# Reshaping a minibinder against NusG

The target was the transcriptional antiterminator NusG from Spirochaetota, possibly a single domain of it: MHYFAVQVWTGHEQDYIRQLERDQGFAENFHIYLPTRKLNLRKLGKLKAVEQPVFPGYVFLEAPDAVLDRNLRWQLRTCNHFIRLLPATNQPRPLVDKDRLLLSHFISLHRPADTSKVYFDENDRIVVVEGALKGLEGCIVKVNRRKGRVKVLLDMCGSAFSLDLGFETIERADKSSADKGSAEQHEST

The starting design was a helical minibinder of 66 residues: MKKKYTEEEVMFMLRQLVKEFEKKGMSNEEMKKRLKAFVKEYSGKVSKKTAKRLQEQEAIMLEDLE

The two are predicted to dock like this:
């Protein structure tokens, strides 16, 4: 399968996808991905989960062929909020290398990117145990331990995207009971 | 009564016309004729902004059919 970036109006990604899904037969050969993240925000004293695109203004077409035919390109550009196919609407090219791998990371979550489980090592470096941050450690540019948030900087199709993700600090699994038991052994009975 | 179509409605109708081209294997000359007829009919049934967009899409499609 091949993936193509479709640039659309920021904030209209779902509206764009809905138009294509109305077209009979589209889903038989094609699928549109919109990677999202969830972050809990406090509004008016209430905690609300807010879901937003990881790559605002972009959706990703999954297609069986590396070349998009004329009729498919016409279909894509006649939906409202369409801007362009990358790198050009007349000559779209599939995602390759790091762009393809980054997209695949978010698709493989099968859900919005959410809170990751981490711990901090003896050098105060974040260690990701599980969650959406696993595999994105090299993209981390800021860690806010008090708020339980990290900022990652993602490069997709030559554009930079700043993304905040939550984390939960957990106990280190490599602290064995034997080591801990040795250190905590006491003389009383 | 003058019926106005939204931009989304008329672009959906255009996409269905294009799908008919593919399904029936129409010649480029038949496609051009049908596209011109569609834009002529619906340009008066939509907003000025939408009519301009229809005409822009028509021009692109006609060029592709050359």
């Amino acid at each position: 399968m091949h993936y193509f970036a479709v640039q659309v109006w920021t904030g209209h990604e779902q509206d764009y996808i809905r138009q294509l899904e109305r077209d009979q037969g589209f889903a038989e050969n094609f699928h549109i991905y919109l990677p999202t993240r969830k972050l809990n925000l406090r509004k008016l004293g209430k905690l609300k989960a807010v879901e937003q695109p990881v790559f605002p203004g972009y959706v990703f077409l999954e297609a069986p062929d590396a070349v998009l035919d004329r009729n498919l390109r016409w279909q894509l550009r006649t939906c409202n909020h369409f801007i362009r196919l990358l790198p050009a609407t007349n000559q779209p090219r599939p995602l390759v290398d790091k762009d393809r791998l980054l997209l695949s990371h978010f698709i493989s979550l099968h859900r919005p990117a959410d809170t990751s489980k981490v711990y901090f090592d003896e050098n105060d470096r974040i260690v990701v145990v599980e969650g959406a941050l696993k595999g994105l450690e090299g993209c981390i540019v800021k860690v806010n331990r008090r708020k339980g948030r990290v900022k990652v900087l993602l490069d997709m199709c030559g554009s930079a995207f700043s993304l905040d993700l939550g984390f939960e600090t957990i106990e280190r699994a490599d602290k064995s009971s034997a080591d801990k038991g040795s250190a905590e052994q006491h003389e009383s009975t | 009564m003058k019926k106005k179509y939204t931009e989304e409605e008329v672009m959906f109708m255009l996409r269905q016309l294009v799908k008919e081209f593919e399904k029936k294997g129409m010649s480029n000359e038949e496609m051009k004729k049908r596209l011109k007829a569609f834009v002529k009919e619906y340009s008066g049934k939509v907003s000025k902004k939408t009519a301009k967009r229809l005409q822009e899409q028509e021009a692109i499609m006609l060029e592709d059919l050359e």

The binder laid its first and third helices against a mostly helical patch of NusG. There the target offered an aromatic ring, Trp74, beside Thr78, with Arg70, Arg73 and Arg77 nearby and a polar stretch around Arg22, Asp23 and Gln24.

Every structure and outcome here was computed by a model, and none was measured. Each variant was compared with the best design so far, which we'll call the baseline.

## 1. F12K and D64E

We began with two substitutions. Binder Phe12 packed against target Arg22, while binder Asp64 touched Arg70, hydrogen-bonded to Trp74 and formed a salt bridge with Arg77.

The variant scored below the baseline and was dropped. Glu64 kept those partners and added a salt bridge to target Arg73, but Lys12 found no lasting contact. Putting a positive charge near an arginine may have been the cost, although the two changes were not separated.

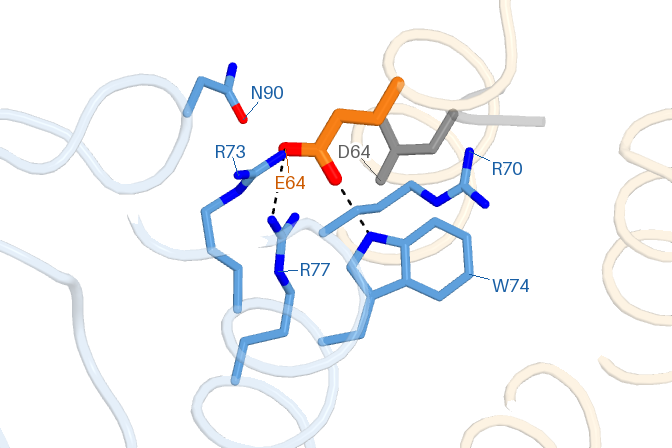
D64E near target Arg70, Arg73, Trp74 and Arg77, with the old side chain gray, the new one orange and the target's residues blue. These views use one predicted model apiece and draw its polar contacts as dashes; the description keeps to bonds found in a majority of the models.

## 2. I60Y and D64E

Here D64E came with a different partner, at binder Ile60, which rested against target Arg77.

Predicted affinity rose, and both substitutions entered the baseline. Tyr60 spread across target Trp74, Arg77 and Asn90. Glu64 held its hydrogen bond to Trp74 and paired with Arg73 instead of Arg77. A broader ring and a longer acidic arm could both suit this arginine-rich surface, so neither can take the credit alone.

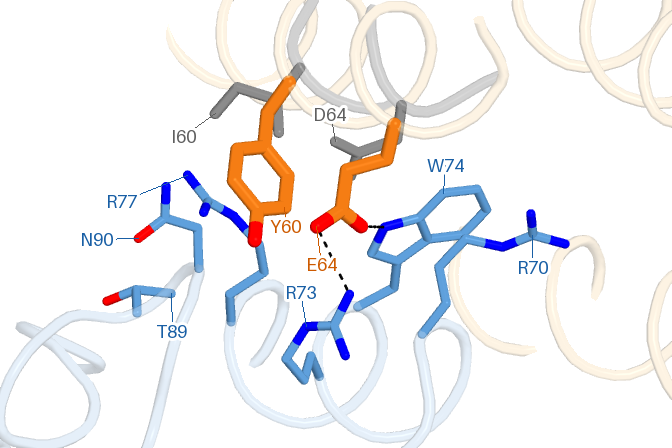
I60Y and D64E with target Arg70, Arg73, Trp74, Arg77 and Asn90.

## 3. Q57H

Binder Gln57, in the third helix, hydrogen-bonded to target Arg77 and packed against both Arg77 and Thr78.

Histidine was predicted to be advantageous and was carried forward. It made the same contacts, while binder Arg53 actually lost hydrogen bonds to the target backbone. The contacts therefore don't explain the gain, though a rigid ring might hold the same interactions more steadily.

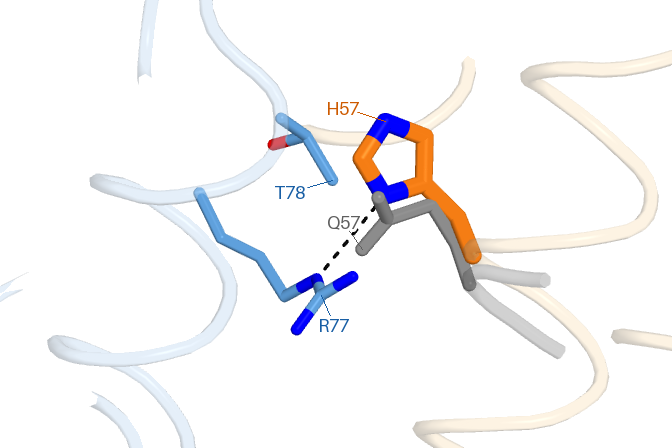
Q57H beside target Arg77 and Thr78.

## 4. M61V

One helical turn along, binder Met61 lay against target Trp74.

With valine there, the design ranked lower, so methionine stayed. Val61 still touched Trp74, and new hydrogen bonds even appeared elsewhere. A short, branched side chain may have fitted this particular baseline less well, but the contacts showed no clear cause.

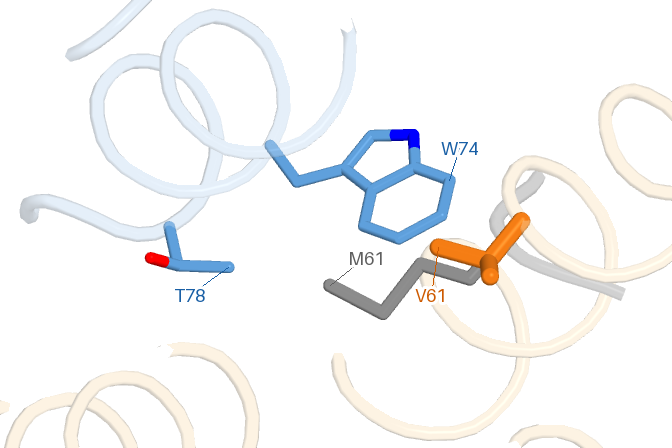
M61V beside target Trp74 and Thr78.

## 5. H57W

Back at binder position 57, tryptophan replaced the histidine that hydrogen-bonded to target Arg77 and packed on Thr78.

This variant was expected to be a much weaker binder, and His57 remained. Trp57 kept the packing but lost the hydrogen bond, and binder Arg15 and Lys19 lost theirs to the target backbone. Glutamine and histidine had both bonded to Arg77, which suggests that the spot suits a modest polar group that can accept a hydrogen bond.

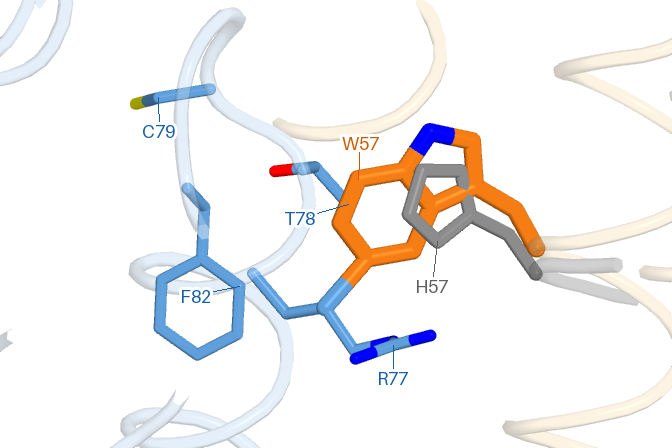
H57W with target Arg77, Thr78, Cys79 and Phe82.

## 6. M31W and L65D

Binder Met31, in the second helix, only grazed target Arg70, and binder Leu65 packed against Trp74.

Together the substitutions were predicted to be severely damaging, and both were discarded. The model could not place the binder with confidence, so there were no new contacts to read. Aspartate may have spoiled the nonpolar packing on Trp74, tryptophan may have crowded the helices, or both.

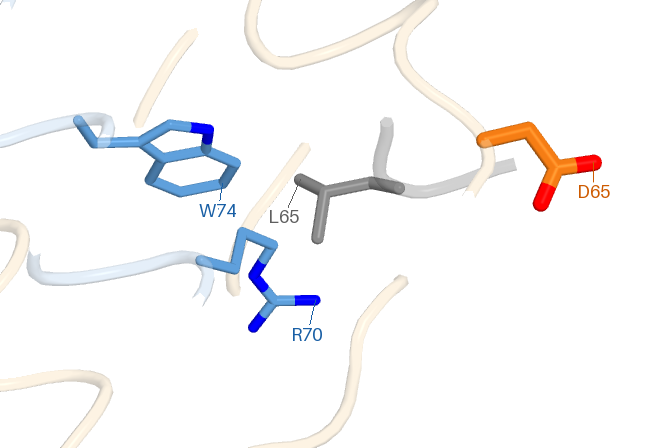
L65D near target Arg70 and Trp74, with the variant laid onto the baseline's pose.

## 7. V18F

Now to the first helix, where binder Val18 touched target Trp74.

Phenylalanine scored above the baseline and was adopted. Phe18 packed against target Trp74, Gln75 and Thr78, with a backbone hydrogen bond to Asn71. Binder Leu35 also came into contact with Trp74. The larger ring probably filled space that valine had left open, tightening the nonpolar cluster around the tryptophan.

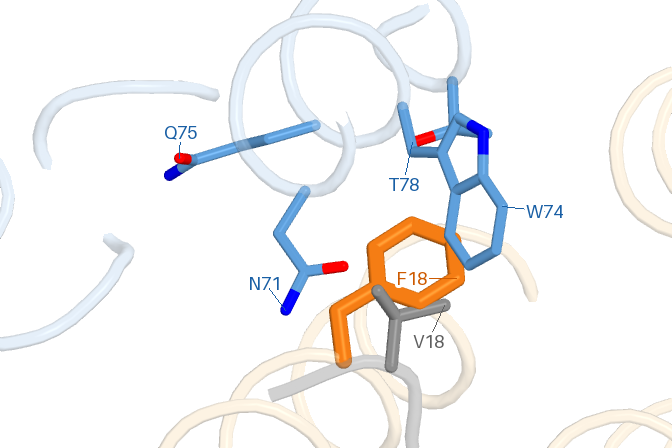
V18F with target Asn71, Trp74, Gln75 and Thr78.

## 8. F21M

Binder Phe21, a turn further on, also packed against target Trp74.

Predicted affinity fell sharply with methionine, and Phe21 was retained. Met21 made no stable contact with the target, and binder Phe18 lost touch with Gln75. Notice that staying hydrophobic was not enough: the flat, rigid ring seems to have both met Trp74 and supported its neighbor.

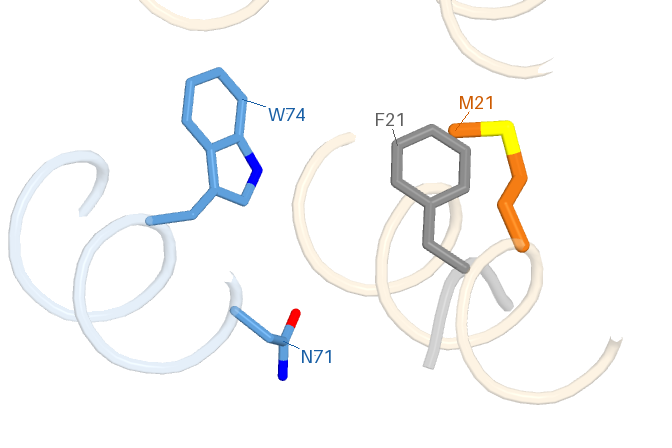
F21M near target Asn71 and Trp74.

## 9. K19A and K48P

Binder Lys19 lay against target Gln24 and hydrogen-bonded to its backbone. Binder Lys48, in the third helix, had no regular partner on the target.

The pair was predicted to be tolerated, leaving the baseline unchanged. Neither Ala19 nor Pro48 held a contact with NusG. The lost hydrogen bond may have been worth little, unless the two substitutions offset each other.

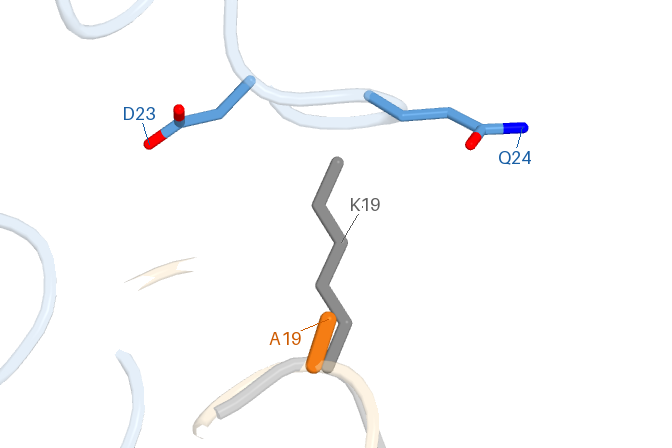
K19A near target Asp23 and Gln24.

## 10. K19A

This variant made K19A alone, again removing the binder lysine that reached target Gln24.

It ranked level with the baseline and was not taken up. Ala19 just brushed target Asn71, which binder Glu22 now touched as well. The Gln24 bond thus looked dispensable, perhaps because water competes well for a flexible lysine.

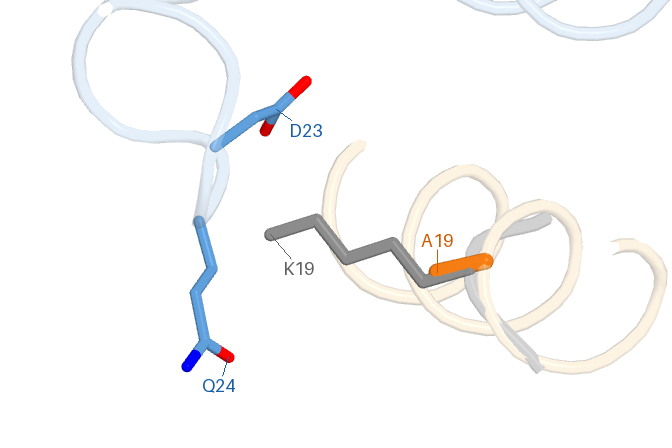
The single substitution K19A near target Asp23 and Gln24.

## 11. L14I and F18D

Binder Leu14 made only glancing contact with target Thr78, whereas binder Phe18 packed across Trp74, Gln75 and Thr78.

The variant scored far below the baseline and was rejected. No reliable bound arrangement emerged. The likelier cause was swapping a well-packed ring for a small charged group that is costly to bury, but a contribution from Ile14 cannot be excluded.

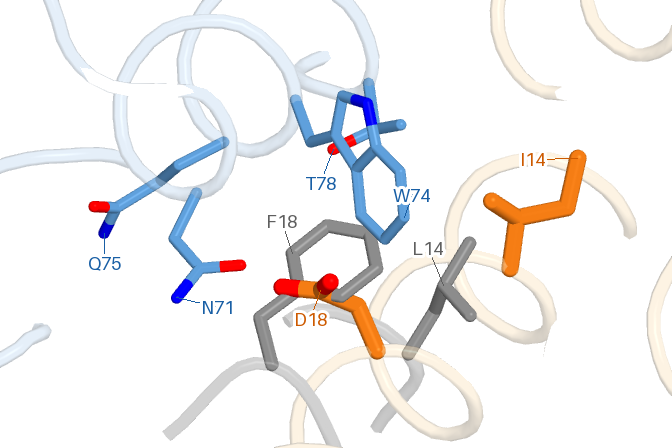
L14I and F18D with target Asn71, Trp74, Gln75 and Thr78.

## 12. F12Y

Next, a hydroxyl was added to binder Phe12, the ring resting on target Arg22.

Predicted affinity hardly moved, and phenylalanine stayed. Tyr12 packed on Arg22 just as before, with no new hydrogen bond to the target. Either ring could apparently lie against the arginine, whereas the lysine in the first variant had not.

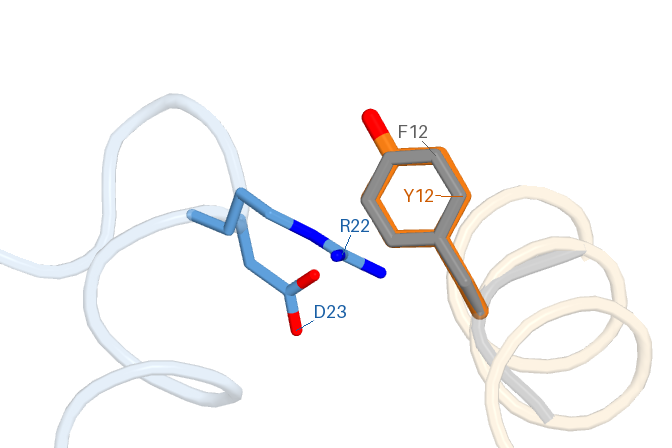
F12Y near target Arg22 and Asp23.

## 13. M61V

Valine was tried again in place of binder Met61, which still packed on target Trp74, but the baseline now contained Phe18.

This time the substitution was predicted to be tolerated, though with no gain it was not kept. Val61 touched Trp74 while the surrounding contacts shuffled: binder Met11 and Leu14 met Thr78, and Phe21 left Trp74. Perhaps Phe18 made up for the smaller side chain. A substitution's outcome can depend on the design it is made in.

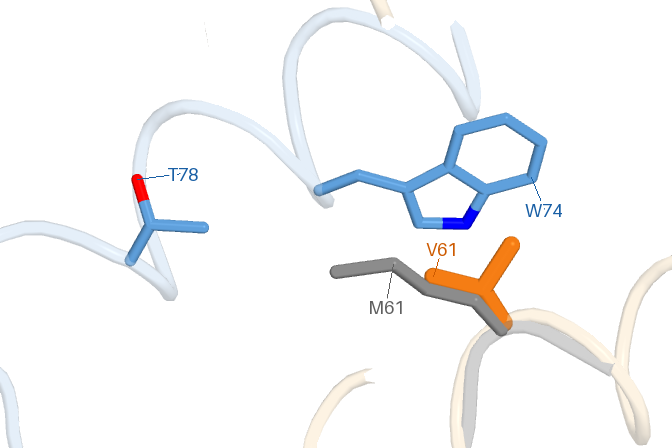
M61V in the Phe18 baseline, beside target Trp74 and Thr78.

## 14. M61W

And what about more bulk where binder Met61 met target Trp74?

Tryptophan was predicted to be highly damaging, so Met61 remained. The model found no convincing way to seat this binder. Since methionine and valine had both been accommodated, the large, rigid indole probably exceeded the available room.

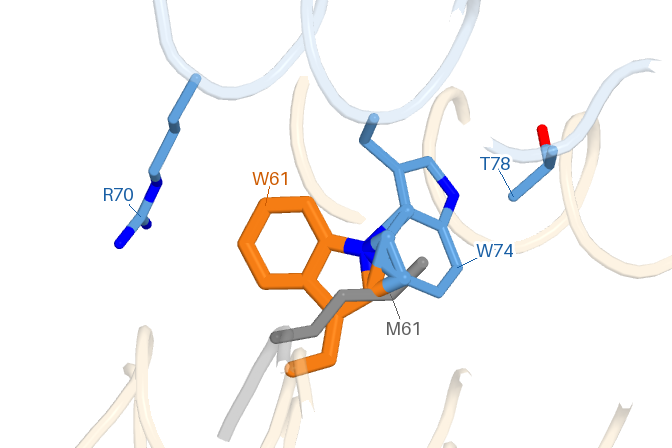
M61W near target Arg70, Trp74 and Thr78.

## 15. M11R

Binder Met11 sat at the fringe of target Thr78 and Asn80, scarcely touching either.

The arginine variant was expected to be a weaker binder and was set aside. Arg11 packed on target Cys79 and Asn80 and hydrogen-bonded to the backbone of Thr78 and Cys79. However, binder Arg15 lost its own bond to Thr78, and binder Glu7 and Glu8 each lost a contact. The new arginine seems to have competed with interactions already in place.

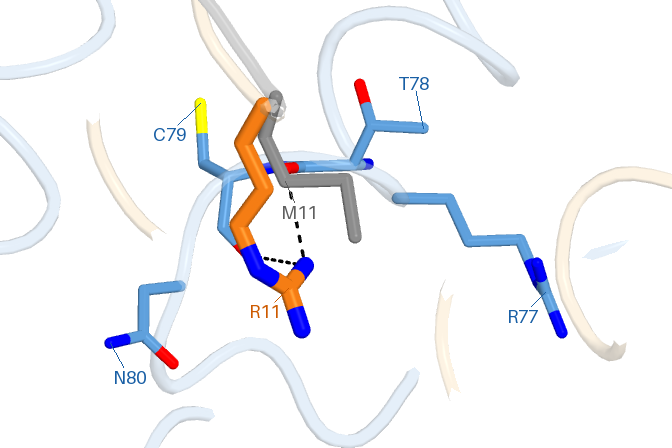
M11R with target Arg77, Thr78, Cys79 and Asn80.

## 16. Q16R

Binder Gln16 was only in light contact with target Asp23.

Arginine scored about the same as the baseline, which stood. You might have expected a salt bridge, but Arg16 formed no persistent contact. One possible reason is that binder Arg15 already paired with Asp23.

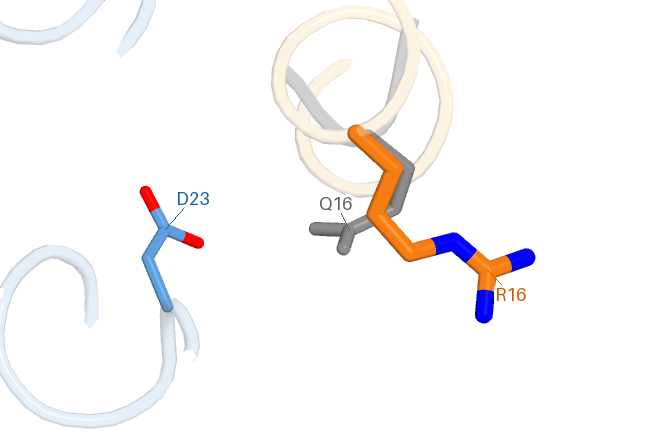
Q16R near target Asp23.

## 17. M31F

In this baseline, binder Met31 packed against target Arg70.

Phenylalanine ranked lower and was not carried forward. Phe31 packed on target Trp74 instead, while binder Leu35 lost that contact and Phe18 lost Gln75. The extra ring likely disturbed an already filled cluster, which would also fit the earlier variant containing Trp31.

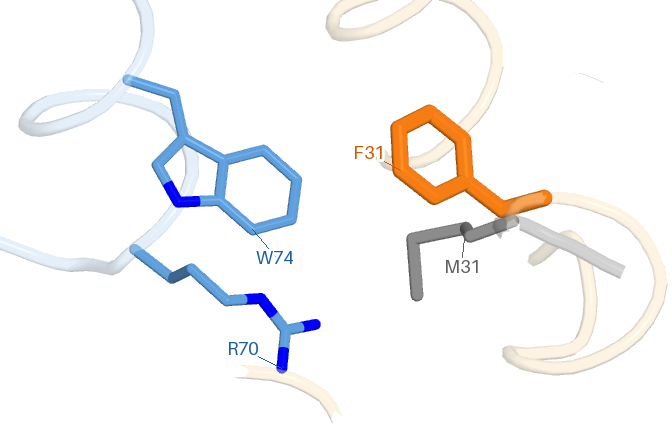
M31F near target Arg70 and Trp74.

## 18. E8Y

Binder Glu8 formed salt bridges with target Arg18 and Arg22.

Tyrosine left predicted affinity essentially unchanged, and Glu8 was kept. Tyr8 gave up both bridges, but hydrogen-bonded to target Asp15 and packed against Asp15, Gln19 and Asn80. One set of contacts apparently paid for the other.

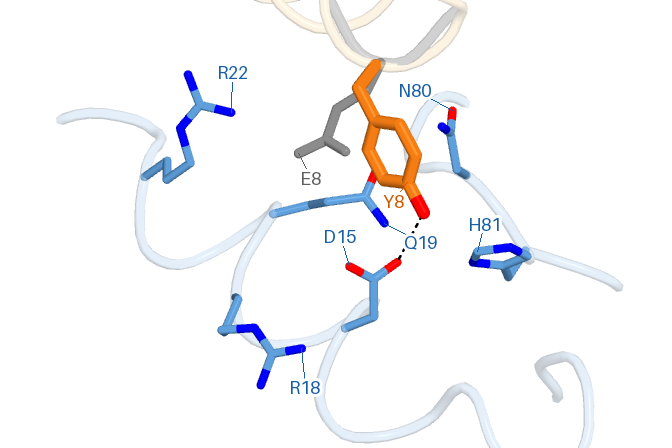
E8Y with target Asp15, Arg18, Gln19, Arg22 and Asn80.

## The best design and what NusG asks of a binder

The best design was variant 7, carrying V18F, Q57H, I60Y and D64E. It ranked far higher than the start, with a confidently predicted interface.

Its sequence was: MKKKYTEEEVMFMLRQLFKEFEKKGMSNEEMKKRLKAFVKEYSGKVSKKTAKRLQEHEAYMLEELE

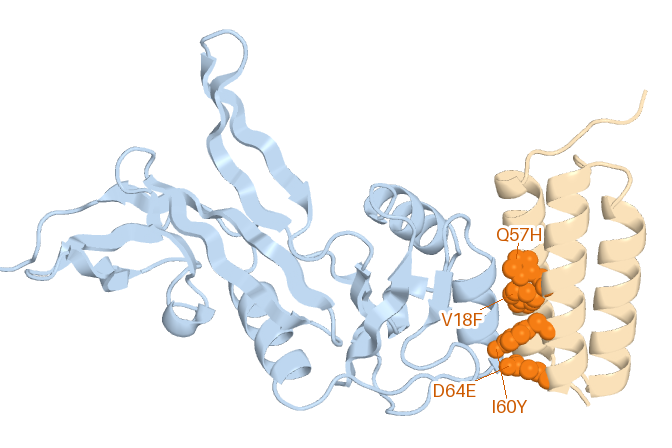
The whole final complex, with the target pale blue, the binder pale orange and the side chains that differ from the start as orange spheres.

So what did the predictions favor? Above all, they favored a snug nonpolar cluster around target Trp74: phenylalanines at binder positions 18 and 21, supported by Leu35, Met61 and Leu65. Methionine was the best choice tried at binder position 31, against target Arg70, and at 61, where valine was tolerated only in the later baseline.

Along target Arg73 and Arg77, they favored a compact hydrogen-bonding histidine at binder position 57, and Tyr60 with Glu64 as a pair. At the other end, the best design kept an aromatic ring at binder position 12 against target Arg22, and binder Arg15 bonded to Asp23 and the Thr78 backbone, although Arg15 itself was never varied. Binder positions 8, 16 and 19 accepted the changes tried.

The predictions argued against tryptophan at binder positions 57 and 61, a ring at 31, methionine at 21 and an arginine at 11 competing with Arg15. On the evidence of paired substitutions only, they also discouraged lysine at 12 and aspartate at 18 or 65, within the cluster around target Trp74.